Nanobody design against a PTS IIB subunit from Lactobacillus iners

Target, the lactose/cellobiose-specific IIB subunit of the PTS system (possibly one domain of it): MNKKVTIACTTGLSASILVTKIKQLITDDAITIESTTASQIADIIKQQKTDLLLLAPQLAYLRDQVNELILQKSNNKILVRYISIDLYSQLNANQTLEQIKKIL

Starting binder, a 118-residue nanobody: QVQLVESGGGLVRPGGSLRLSCAASGSLSGINSMGWYRQAPGKQRELVARILFLGTTKYADSVKGRFTISRDNAKNAVYLQMNSLKPEDTAVYYCNARLGIGGVYDYWGQGTQVTVSS

A model of the two together, with the target as the first chain:
């Protein structure tokens, strides 16, 4: 199965670094990974542009709004998870990829 | 840490329109939502319209269909387009920003007067 993973943070900078590190660990699996910004989250959810949306811990203040958008569509298939503060502060690509594989 | 400056108020006849602007400056990370409240003399401050960071809008019933809230993320500004104004819309309008998880930090502007009168 081809699965798309999107990692979001406020400006996209730290997420892009983490994504770059994770890409170095991905073999020819059916996982595509990208980074994005907090401002793009609403479009990603409404247009279902990803299978798994991983949110940096700095975005916890948006939790209720993200949940509301997910619930607005009865057929919403996007999985949403938050990366732990420990993993994100270290930009831990290995453990983040491990979590992605467990979710998908 | 967040400064809010309203503009665009004034005197207008019934049926007229006004556009309020609120410019935000300072430490703007973590803004959960922005909105407009109003307070008429002798009344409690009431919500008029609110826009969440992810775009959901909420309106008081008394203004639905007449007022539209919008946000310009590039300018860190929020706007209130007020159409079909009525004398009961006369009030001081305040910009509000909520920050943090659950919106626990509130910031308020100084207010701008809107007067709807013949």

The site is a mostly helical surface that includes the target's loop residues Tyr61 and Leu62. In the starting design, the binder's CDR1 meets Tyr61 and Gln65, while Ile101 of CDR3 rests against Ala60 and Tyr61. CDR2 also contacts Gln65 and extends across Ala38, Ser39, Ile41, Leu62, Val66 and Leu69 of the target.

All structures and binding outcomes here come from computation, not measurement. Residues are numbered sequentially along each chain, not by an antibody scheme. Every substitution is in the binder, and each variant is compared with the parent, the best design up to that point.

Variant 1. G30F puts a phenyl ring on CDR1, where Gly30 only grazes the target's Tyr61. The substitution is predicted to strengthen binding and is carried forward. Phe30 lies against the target's Gln58 and Tyr61, probably covering surface that glycine leaves open. Other contacts shift too: the backbone of the binder's Ile31 gains a hydrogen bond to Tyr61, Asn32 loses its bond to the Tyr61 backbone, and Ile101 leaves Ala60.

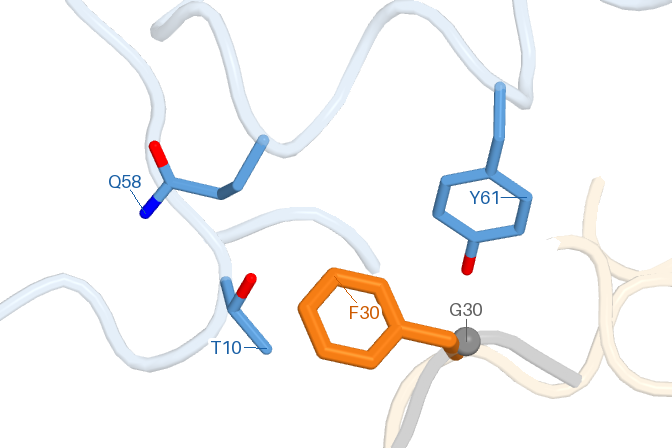
G30F beside the target's Thr10, Gln58 and Tyr61, with the old side chain in gray, the new one in orange and target residues in blue. Dashes in these pictures mark polar contacts in a single prediction; only those that persist from model to model count as bonds in the text.

Variant 2. N32Y replaces a CDR1 asparagine that hydrogen-bonds to the target's Gln65 through both its side chain and its backbone. Binding is predicted to strengthen, and Tyr32 joins Phe30 in the parent. The tyrosine keeps the backbone bond, packs against the target's Tyr61, Asp64 and Gln65, and forms a hydrogen bond to Asp64. A broad ring with a polar tip seems to suit this mixed surface well enough to repay the lost side-chain bond to Gln65.

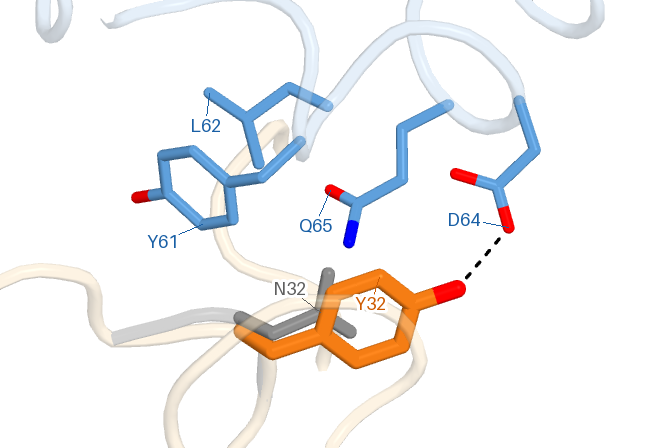
N32Y with the target's Tyr61, Leu62, Asp64 and Gln65.

Variant 3. In CDR2, Leu54 sits among the target's Ile41, Gln65, Val66 and Leu69, with its backbone hydrogen-bonded to Gln65. L54N, which introduces an amide of similar size, is predicted to weaken binding sharply. The variant has no reliable modelled placement, so its contacts cannot be read. A likely cause is that this largely hydrophobic patch gives an amide little in return for shedding its water.

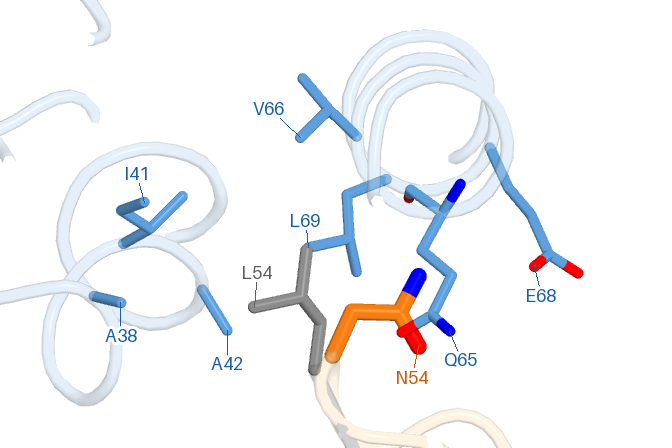
L54N superimposed on the parent's pose, near the target's Ile41, Gln65, Val66 and Leu69.

Variant 4. F53W enlarges the neighbouring CDR2 residue, Phe53, which in the parent touches the target's Ala38 and Leu62 and makes a backbone hydrogen bond to Gln65. The prediction is for much weaker binding, with no dependable arrangement of the two proteins. Tryptophan is still aromatic, but its double ring may not fit the space that holds a phenyl group.

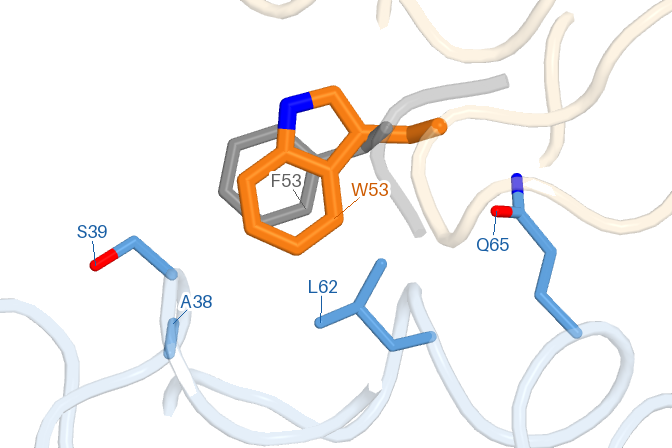
F53W with the target's Ala38, Ser39, Leu62 and Gln65.

Variant 5. F53R exchanges the same ring, and its contacts with the target's Ala38 and Leu62, for a long, positively charged side chain. This is predicted to weaken binding greatly, and the position of the nanobody becomes uncertain. Neither of those target side chains can pair with a charge, so arginine plausibly gives up nonpolar packing without compensation.

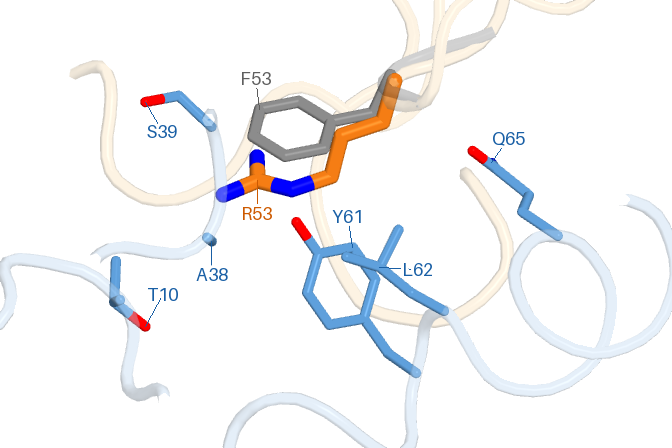
F53R overlaid on the parent's pose, among the target's Ala38, Ser39, Leu62 and Gln65.

Variant 6. Leu52, also in CDR2, rests against the target's Gln65 alone. L52T makes it shorter, more polar and branched at the beta carbon. Predicted binding weakens severely, and no trustworthy complex emerges. The loss of one packing partner hardly explains so large an effect. Leucine may also support the shape of the loop that presents Phe53 and Leu54.

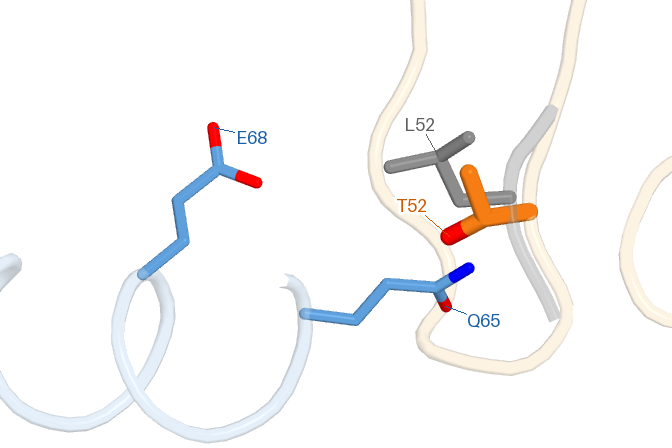
L52T placed on the parent's pose, beside the target's Gln65 and Glu68.

Variant 7. L52I keeps the size and hydrophobicity of the leucine next to the target's Gln65 but moves its branch closer to the backbone. It is predicted to weaken binding substantially, again leaving the binding geometry unresolved. Polarity therefore cannot account for both results at this position. Threonine and isoleucine share a beta branch, which may crowd the loop or withdraw the side chain from Gln65.

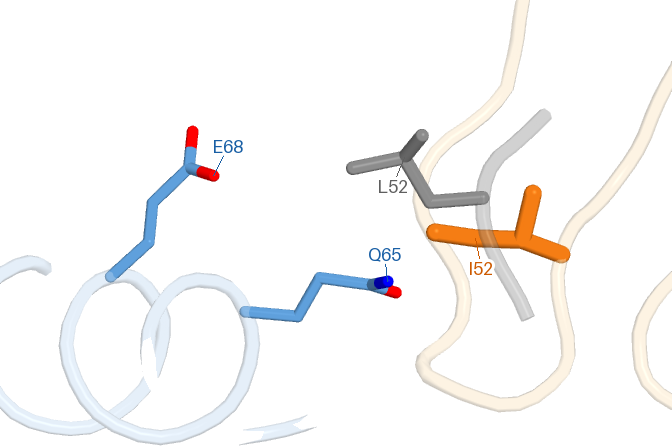
L52I with the target's Gln65 and Glu68.

Variant 8. F30V puts a small aliphatic group in place of the CDR1 ring that spans the target's Gln58 and Tyr61. The variant is predicted to bind more weakly than the parent. Val30 still touches Tyr61 but falls short of Gln58, and the binder's Tyr32 also loses its packing against Tyr61. Together with the glycine comparison, this suggests that position 30 benefits from a side chain broad enough to cover both target residues.

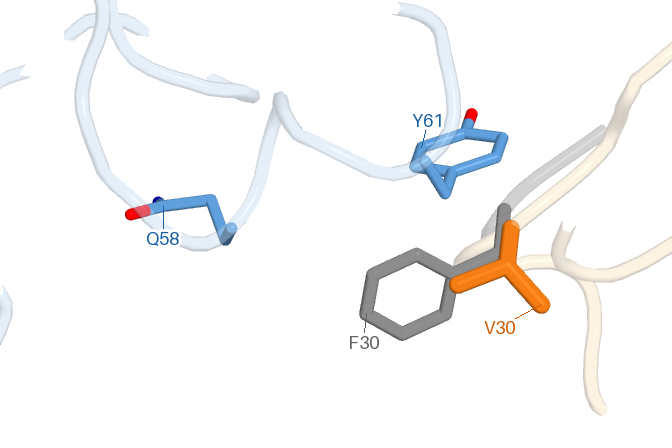
F30V with the target's Gln58 and Tyr61.

Variant 9. L54V shortens the leucine that contacts the target's Ile41, Gln65, Val66 and Leu69, while keeping it nonpolar. A large drop in binding strength is predicted, and the model cannot place the nanobody with any certainty. Hydrophobicity alone is evidently insufficient. Valine probably lacks the reach to fill the patch, and its beta branch may also disturb the loop.

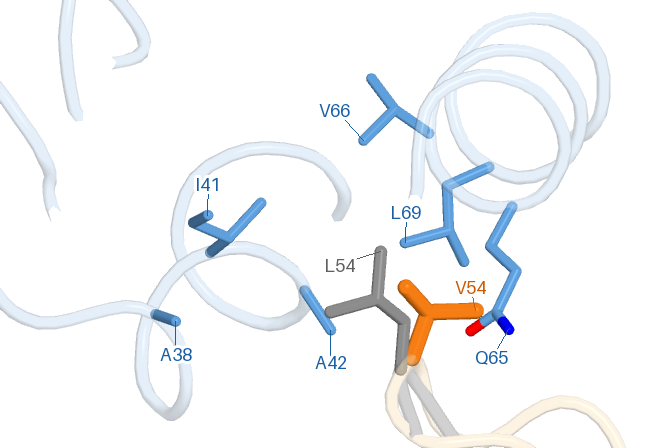
L54V superimposed on the parent's pose, near the target's Ile41, Gln65, Val66 and Leu69.

Variant 10. F53L offers the target's Ala38 and Leu62 an aliphatic side chain in place of the phenyl ring that touches both. Binding is expected to weaken considerably. Leu53 retains the Leu62 contact and the backbone hydrogen bond to Gln65 but loses Ala38, while the binder's Asn73 gains a contact with the target's Ser39. These modest changes only partly explain the size of the effect, though they suggest that bridging Ala38 and Leu62 matters.

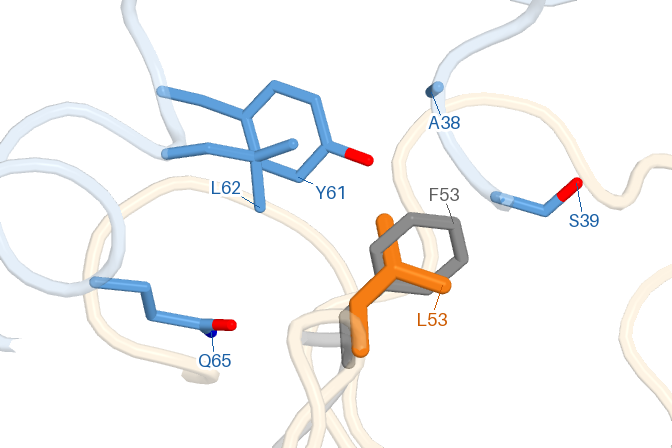
F53L with the target's Ala38, Ser39, Tyr61, Leu62 and Gln65.

Variant 11. F53Y adds a single hydroxyl to the ring lying against the target's Ala38 and Leu62. The substitution is predicted to weaken binding drastically and yields no convincing model of the complex. The hydroxyl may lack room or a hydrogen-bond partner. With tryptophan, arginine and leucine also disfavored, the position appears to need both the dimensions and the nonpolar character of phenylalanine.

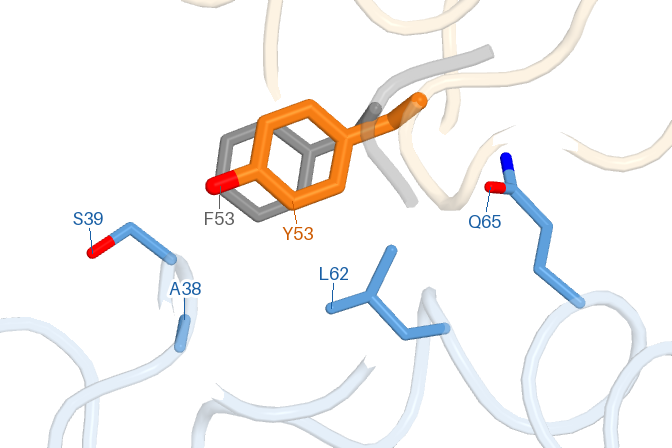
F53Y with the target's Ala38, Ser39, Leu62 and Gln65.

Variant 12. Tyr32 covers the target's Tyr61, Asp64 and Gln65 and hydrogen-bonds to the last two. Y32A trims its side chain to a methyl group and is predicted to weaken binding. Ala32 keeps a contact with Tyr61 and the backbone bond to Gln65, but the other packing and the Asp64 bond disappear, as does the bond from the binder's Ile31 to Tyr61. The tyrosine side chain thus seems to contribute directly and perhaps steadies CDR1, although the roles of ring and hydroxyl are not separated.

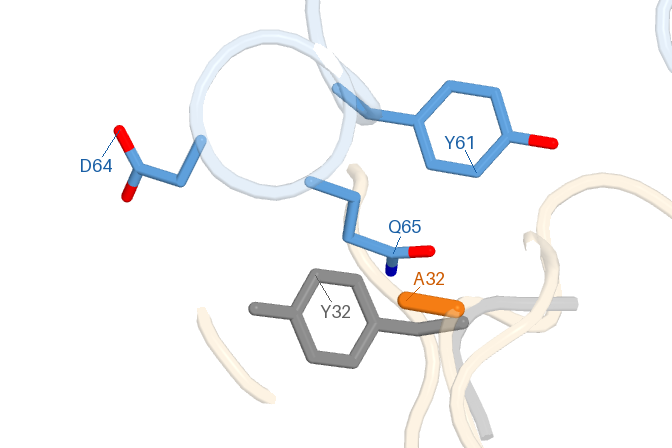
Y32A with the target's Tyr61, Asp64 and Gln65.

Variant 13. T56I replaces a CDR2 threonine that lies against the target's Glu68 with a larger, nonpolar residue. Stronger binding is predicted, so Ile56 enters the parent alongside Phe30 and Tyr32. It keeps the Glu68 contact and also reaches the target's Leu69, extending the hydrophobic packing around the binder's Leu54. In addition, the binder's Lys58 now forms a salt bridge with Glu68. Either interaction, or both, could account for the gain.

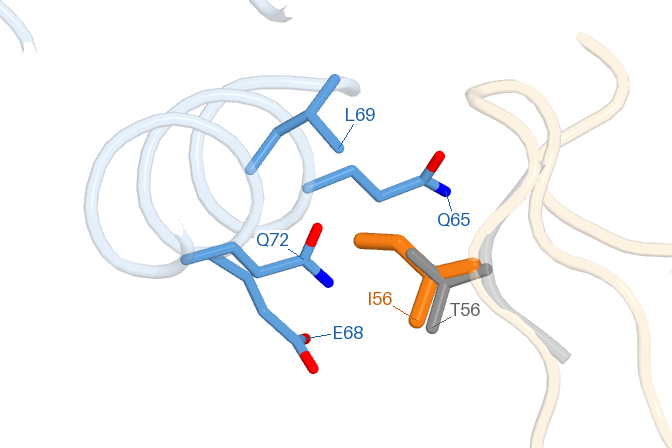
T56I with the target's Gln65, Glu68, Leu69 and Gln72.

Variant 14. K58R changes the binder's CDR2 lysine, which is salt-bridged to the target's Glu68, to arginine. Predicted binding is essentially unchanged, and the parent keeps Lys58. Arg58 makes the same salt bridge, suggesting that either positive group can serve. Without an uncharged variant, the value of the bridge itself remains unknown.

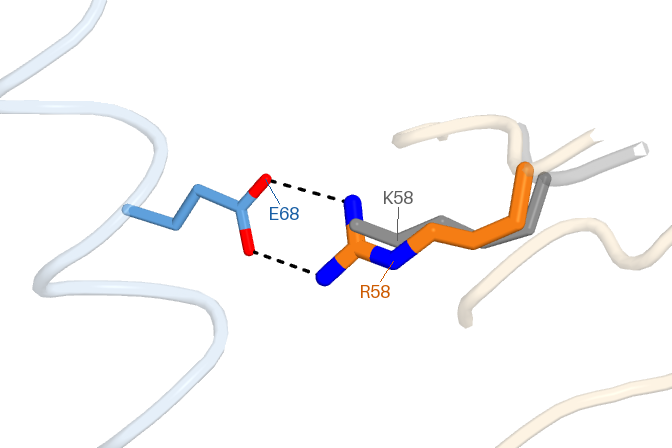
K58R with the target's Glu68.

Variant 15. I31V removes one carbon from a CDR1 residue that meets the target only through a backbone hydrogen bond to Tyr61. The variant is predicted to bind about as well as the parent, which retains Ile31. Val31 preserves the bond, so the small side-chain difference probably matters little to the target.

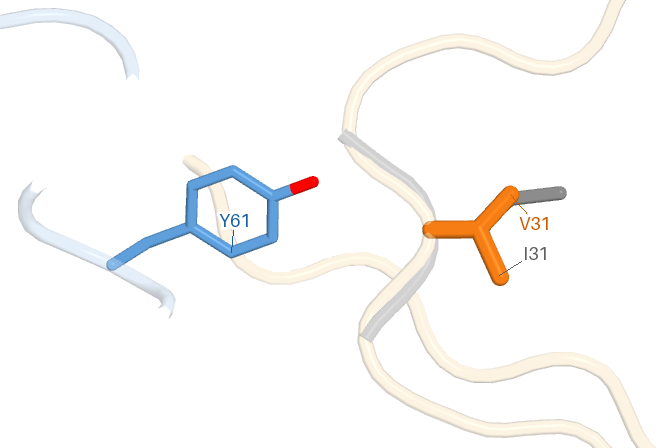
I31V with the target's Tyr61.

Variant 16. L54Y introduces a large aromatic residue at Leu54, which in the current parent touches the target's Ala42 as well as Ile41, Gln65, Val66 and Leu69. It is predicted to weaken binding profoundly, and no credible docked structure results. Tyrosine may be too long and rigid for the space. Taken with asparagine and valine, this points to a patch that selects for leucine's size and shape as well as its hydrophobicity.

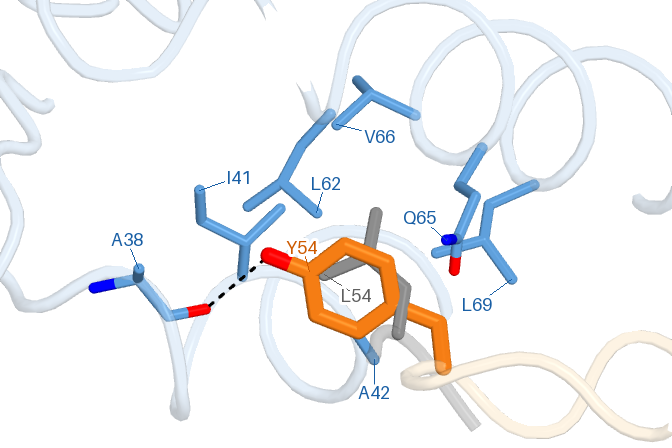
L54Y with the target's Ile41, Ala42, Gln65, Val66 and Leu69.

The best design overall is variant 13, G30F/N32Y/T56I. It is predicted to bind far more strongly than the starting nanobody, and its interface is modelled with confidence.

Final sequence: QVQLVESGGGLVRPGGSLRLSCAASGSLSFIYSMGWYRQAPGKQRELVARILFLGITKYADSVKGRFTISRDNAKNAVYLQMNSLKPEDTAVYYCNARLGIGGVYDYWGQGTQVTVSS

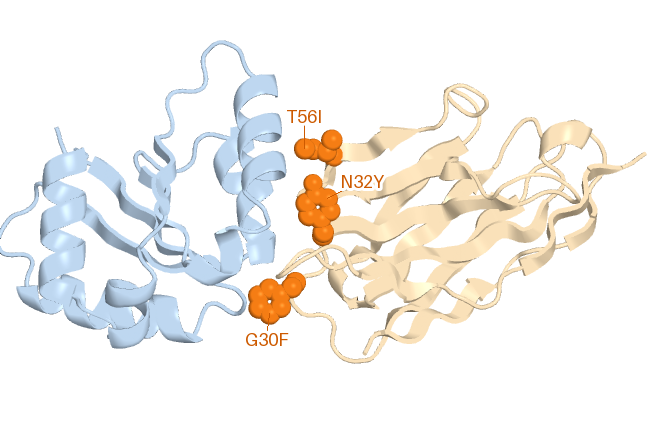
The whole final complex, with the target in pale blue, the binder in pale orange and the side chains that differ from the start as orange spheres.

Against this target, the predictions favor an interface carried by CDR1 and CDR2 and centered on the target's Gln65, which hydrogen-bonds to the binder's backbone at positions 32, 53 and 54. The CDR2 core is best left intact: Leu52 against Gln65, Phe53 across Ala38 and Leu62, and Leu54 in the patch formed by Ile41, Ala42, Val66 and Leu69. Every substitution tested there is predicted to weaken binding greatly, even conservative ones. The changes to avoid are beta branching at 52, a larger, polar or aliphatic replacement at 53, and a shorter, polar or bulkier residue at 54.

The predicted gains lie on either side of that core. In CDR1, aromatic side chains are favored over small ones, with phenylalanine at 30 covering the target's Gln58 and Tyr61, and tyrosine at 32 packing along Tyr61, Asp64 and Gln65 and hydrogen-bonding to Asp64. Position 31 contributes through its backbone and accepts isoleucine or valine. Farther along CDR2, the predictions favor nonpolar isoleucine at 56 to reach the target's Leu69, with either lysine or arginine at the binder's position 58 to pair with Glu68.